# Fitting an antibody to 6-carboxy-5,6,7,8-tetrahydropterin synthase

How does an antibody grip a surface where aromatic rings lie among charged side chains and exposed backbone? Burying the rings can be favorable, but polar groups that give up their water need new partners. This site, on 6-carboxy-5,6,7,8-tetrahydropterin synthase from Pseudomonadota, spreads that mixture over a helix and neighboring strands and loops.

The target: MEIFVKFDFAASRRLTKLPEAHPCSRVHGHTFEVQITLVGEVDPSTGFMVDFSFVEQKLDDVKAVVDHRYLNDINGLENPTTEILAQWLWQYLSRDLSTLTTISVQEHYSRGVTYRGD

The starting antibody Fv, heavy and light: VH: QVQLQQSGAELARPGASVKLSCKATGYSFKGMVIQWVKQRPGQGMEWIGAIVAGYGVTRYTQKFKGKATLTADKSSSTAFMQLRSLASEDSAVYYCARPPSEYSPNDFAYWGQGTTLTVSS VL: QAVVTQESALTTSPGETVTLTCRSSTGAVTEIIYTNWVQEKPDHLFTGLIGGTSNRFPGVPARFSGSLIGDKAALTITGAQTEDEAIYFCALMFNQKWVFGGGTKLTVL

Numbering runs sequentially along each chain, and residues labeled neither heavy nor light are the target's. Nothing here has been made or assayed, so every structure and binding effect is a prediction. Each round is compared with the reference, the best design so far.

## Light Q96S

What happens if a glutamine in CDR-L3 shrinks to serine? The design ranks better and becomes the reference. Light Gln96 lies against Trp90 and Ser94 but hydrogen-bonds only to Ser94, whereas serine bonds to both. Light Asn95 gives up its bonds to Trp90 and the Gly117 backbone, and light Met93 leaves Ser94. The compact hydroxyl seems to fit well enough to outweigh those losses.

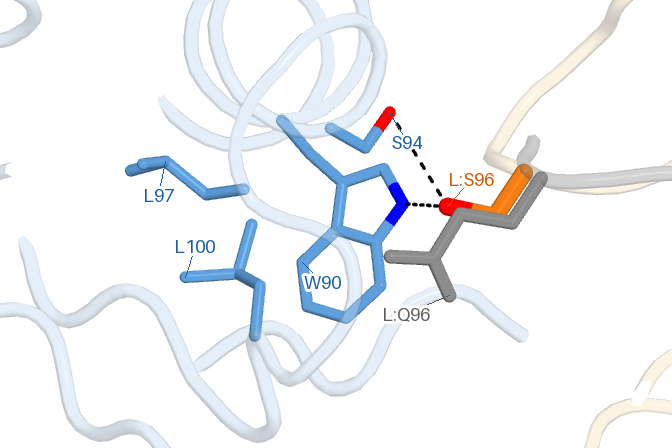
Light Q96S near Trp90 and Ser94, with the old side chain gray, the new one orange and target residues blue. Here and below, any dashes link polar atoms that lie close in one sampled model; the text counts only contacts that most of the models share.

## Heavy P105R, light I33T/Y34E

Can CDR-H3 and CDR-L1 take three polar swaps together? This variant scores far below the reference and has no reliable pose. In the reference, heavy Pro105 rests on Asp96, light Tyr34 lies against Arg95, and light Ile33 grazes Gln91. The new charges look complementary on paper, but that guarantees no fit, and no single swap can be blamed.

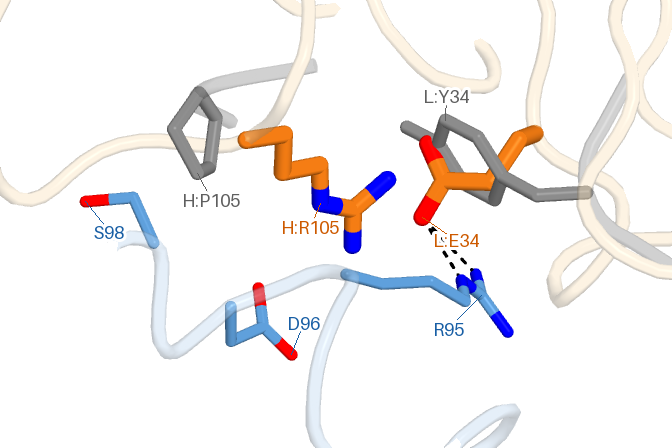
Heavy P105R and light Y34E near Arg95, Asp96 and Ser98.

## Heavy Y55F

Does this CDR-H2 tyrosine need its hydroxyl? Phenylalanine ranks about level, so the reference stays. Either ring covers Val39, Gly40, Glu41 and Thr99, which suggests that the ring does the work.

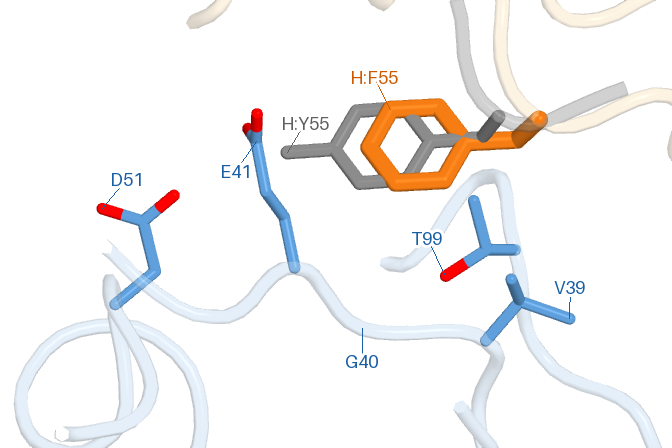
Heavy Y55F beside Val39, Gly40, Glu41 and Thr99.

## Heavy K30Y

How does tyrosine fare in place of a CDR-H1 lysine? It ranks worse. Heavy Lys30 forms a salt bridge with Glu41, which a neutral ring cannot reproduce. Losing that pairing is a plausible cause, though the variant's pose is too uncertain to inspect.

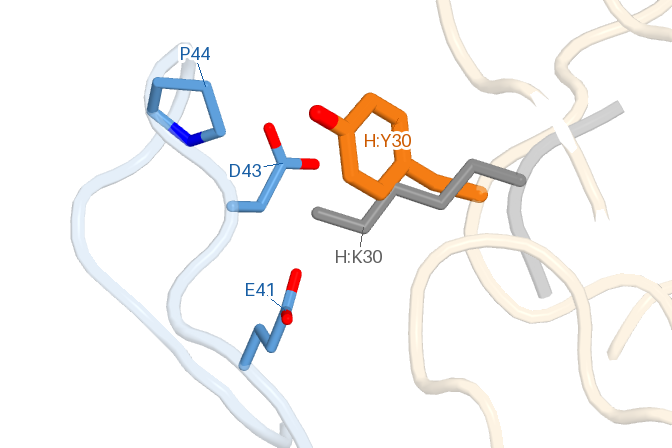
Heavy K30Y near Glu41, Asp43 and Pro44.

## Light I32Q

Could glutamine stand in for isoleucine in CDR-L1? The design falls far below the reference, with no dependable placement. Light Ile32 nestles against Trp88, Gln91 and Tyr92 while its backbone bonds to Gln91. A flexible amide is probably a poor match for that largely aromatic patch.

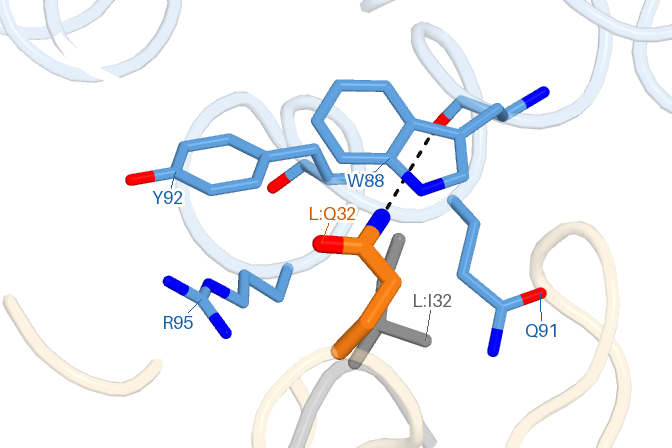
Light I32Q among Trp88, Gln91, Tyr92 and Arg95.

## Heavy K30T, light I33R/S96T

What about changing three loops at once? The combination ranks far worse and yields no trustworthy complex. It removes the charge that pairs with Glu41, puts a long cation where light Ile33 skims Gln91, and adds a methyl beside the hydroxyl that bonds to Trp90 and Ser94. Their separate costs are unknown.

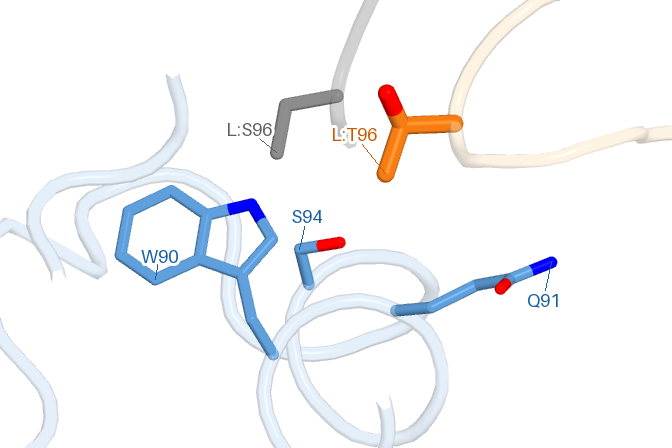
Light S96T beside Trp90, Gln91 and Ser94.

## Heavy P105G

What follows when CDR-H3 trades proline for glycine? The variant scores far below the reference, and its pose is unresolved. Heavy Pro105 both touches Asp96 and restricts its own backbone. Glycine removes the ring and frees the chain, so the loop may lose its shape along with a contact.

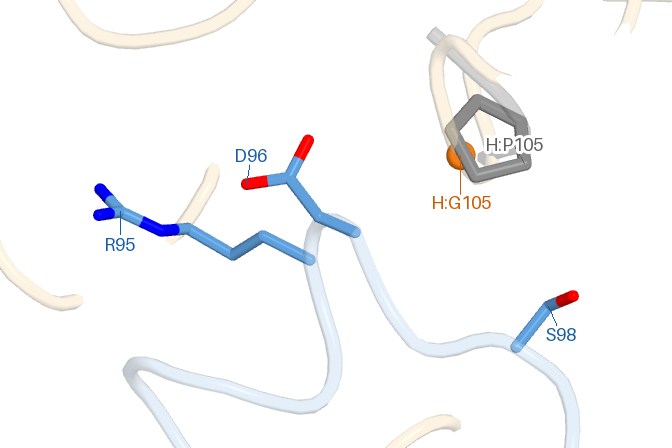
Heavy P105G near Arg95, Asp96 and Ser98.

## Light F94L

Will leucine serve for phenylalanine in CDR-L3? It ranks far worse, leaving the binding position uncertain. Light Phe94 only brushes Gln91, so direct contacts do not explain the drop. The ring may support the antibody's own loops.

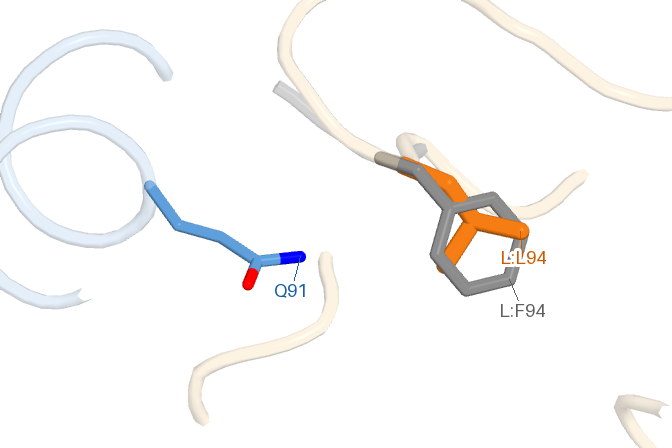
Light F94L near Gln91.

## Light S96V

How does valine compare with the CDR-L3 serine? It scores far below, with no credible pose. Valine is branched and has no hydroxyl to offer Trp90 and Ser94. Lost hydrogen bonds, crowding or both could be responsible.

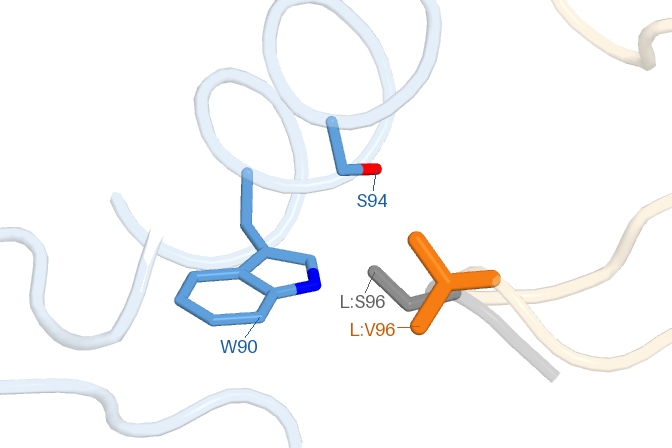
Light S96V beside Trp90 and Ser94.

## Light N95M

And methionine for the neighboring asparagine? This design ranks better and takes over as the reference. Light Asn95 hydrogen-bonds to Tyr115 and, through its backbone, to Gln91. Methionine keeps the backbone bond and lays its side chain across Gln87, Trp90, Gln91 and Tyr115. Broad packing by a flexible, nonpolar chain appears to be worth more here than the amide's bond.

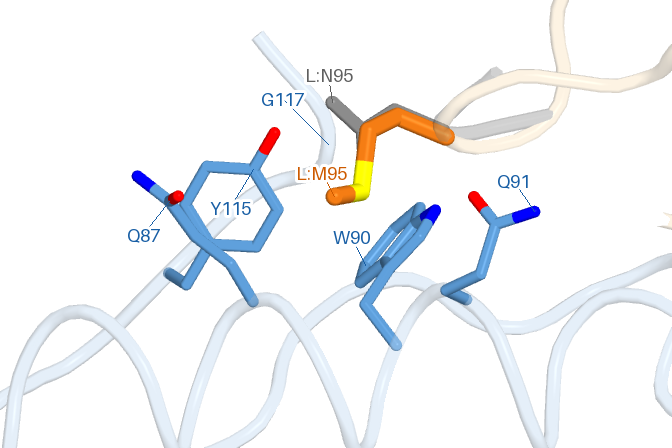
Light N95M among Gln87, Trp90, Gln91, Tyr115 and Gly117.

## Light F94I

What does isoleucine do at light position 94? It scores below the new reference. Like phenylalanine, it makes only glancing contact with Gln91. Elsewhere, light Ile33 settles onto Gln91 while heavy Tyr103 leaves Phe54. Both aliphatic replacements lose ground, which fits an indirect, structural role for the ring.

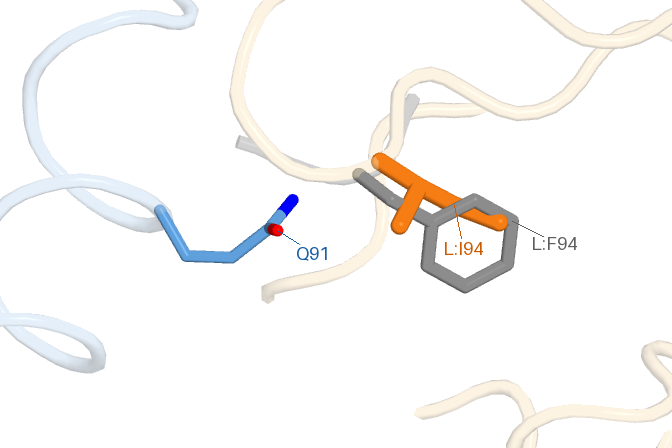
Light F94I near Gln91.

## Heavy Y55F/N106D, light S96H

How does heavy Phe55 fare alongside a new aspartate and histidine? The trio ranks far worse and cannot be placed reliably. Heavy Asn106, in CDR-H3, bonds to the backbone of Ser94 and Arg95, and aspartate lacks its amide donor. Histidine puts a ring where light Ser96 meets Trp90 and Ser94. Since Y55F alone is neutral, suspicion falls on these two, without separating them.

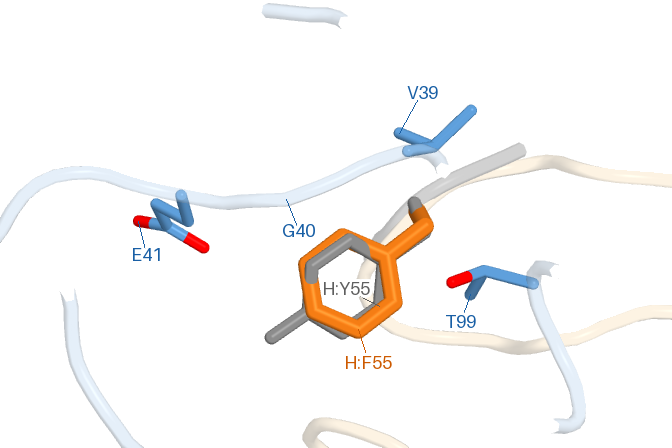
Heavy Y55F, with the variant laid onto the earlier design's pose, near Val39, Gly40, Glu41 and Thr99.

## Heavy V33Y

What comes of enlarging a CDR-H1 valine to tyrosine? The result lands far below the reference. Heavy Val33 hardly reaches Ser98, whereas tyrosine presses against it and bonds to its backbone, and heavy Gly31 also gains a bond to Ser98. But the salt bridge from heavy Lys30 to Glu41 disappears, and heavy Tyr55 and heavy Val57 both leave Val39. The larger ring seems to buy local contacts by displacing its neighbors.

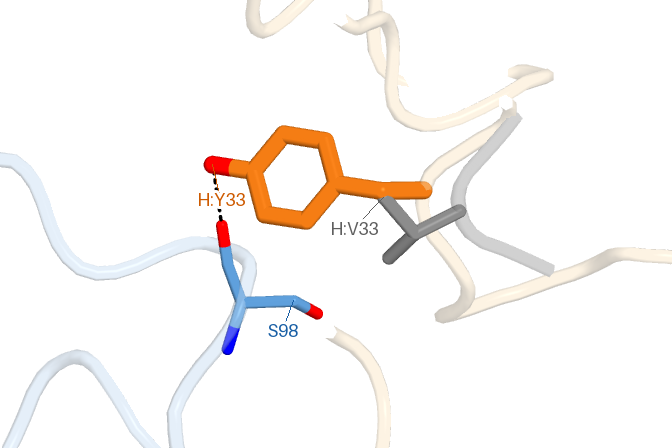
Heavy V33Y beside Ser98.

## Heavy Y55F/Y103E, light Y34D

What if three tyrosines go, two of them to acids? The design scores above the reference and replaces it. Heavy Phe55 keeps the old ring's contacts. Heavy position 103 gives up Phe54 and, as glutamate, just skirts Asp96. Light Asp34 stays against Arg95, which light Ile32 now reaches too, while light Met95 loses Tyr115.

An acid near Arg95 may be favorable, although no salt bridge is modeled. The neutral result for Y55F alone points toward the acidic swaps, but neither is isolated.

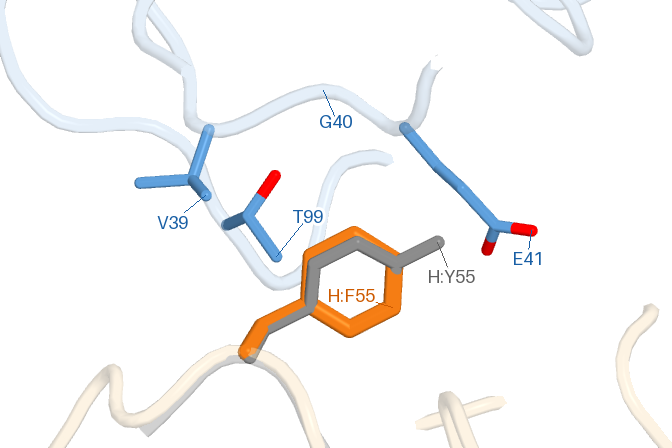
Heavy Y55F against Val39, Gly40, Glu41 and Thr99.

## Light I32V

Does trimming one carbon from light Ile32 matter? Valine ranks worse. It retains the backbone bond to Gln91 and the packing against Gln91 and Tyr92, but falls short of Trp88 and Arg95. Taken with the glutamine result, this suggests a need for both nonpolar character and reach.

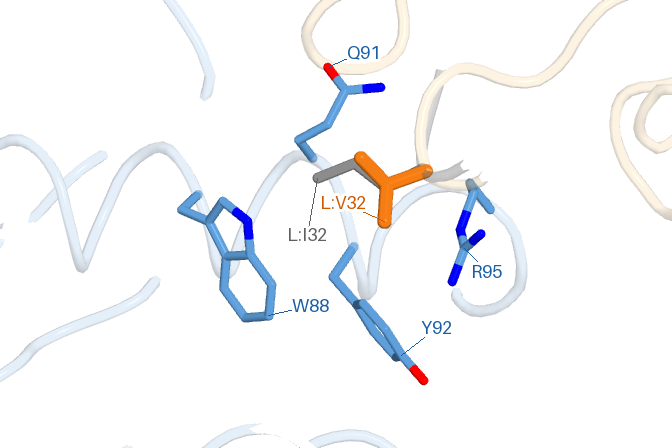
Light I32V among Trp88, Gln91, Tyr92 and Arg95.

## Light S96Y

How does tyrosine do at light position 96? It scores far below the reference. The ring lies against Trp90 and Gly117, and light Met93 regains Ser94, but serine's hydrogen bonds to Trp90 and Ser94 are gone. Added packing apparently cannot replace a small, well-placed hydroxyl.

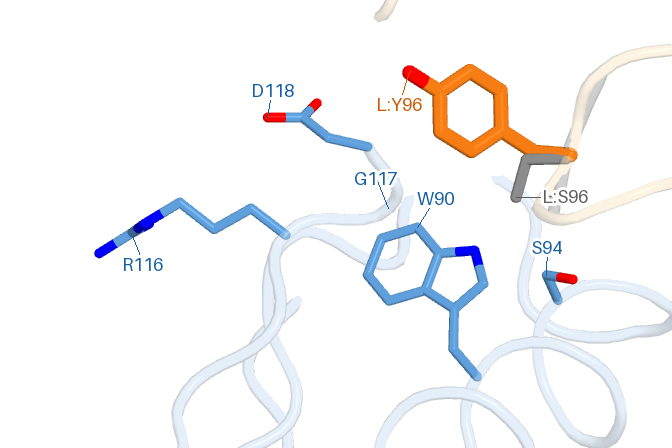
Light S96Y near Trp90, Ser94 and Gly117.

## What the target wants

Which design comes out on top? It carries heavy Y55F/Y103E and light Y34D/N95M/Q96S and ranks far better than the start, with moderate confidence in its predicted interface.

Its sequence: VH: QVQLQQSGAELARPGASVKLSCKATGYSFKGMVIQWVKQRPGQGMEWIGAIVAGFGVTRYTQKFKGKATLTADKSSSTAFMQLRSLASEDSAVYYCARPPSEESPNDFAYWGQGTTLTVSS VL: QAVVTQESALTTSPGETVTLTCRSSTGAVTEIIDTNWVQEKPDHLFTGLIGGTSNRFPGVPARFSGSLIGDKAALTITGAQTEDEAIYFCALMFMSKWVFGGGTKLTVL

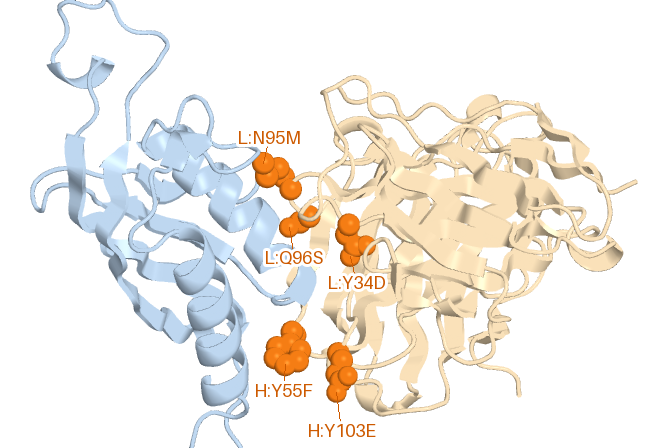
The final complex, with the target pale blue, the binder pale orange and side chains that differ from the start as orange spheres.

Along the helix, the predictions favor isoleucine at light 32 against Trp88 and Tyr92, methionine at light 95 across Trp90 and Gln91, and serine at light 96 bonding to Trp90 and Ser94. They also favor keeping heavy Pro105 on Asp96 and light Phe94, despite its slight contact. The acids at light 34 and heavy 103 are supported only as part of a combination.

Beside the helix, the modeled interface uses a positive charge at heavy 30 for Glu41 and either aromatic ring tried at heavy 55, over Val39 and Thr99. Heavy Arg59 and heavy Asn106 bond to exposed target backbone, though neither is varied alone.

The predictions argue against bulk at heavy 33, glycine at heavy 105, aliphatic replacements at light 94, a shorter or polar side chain at light 32, and a large or nonpolar one at light 96.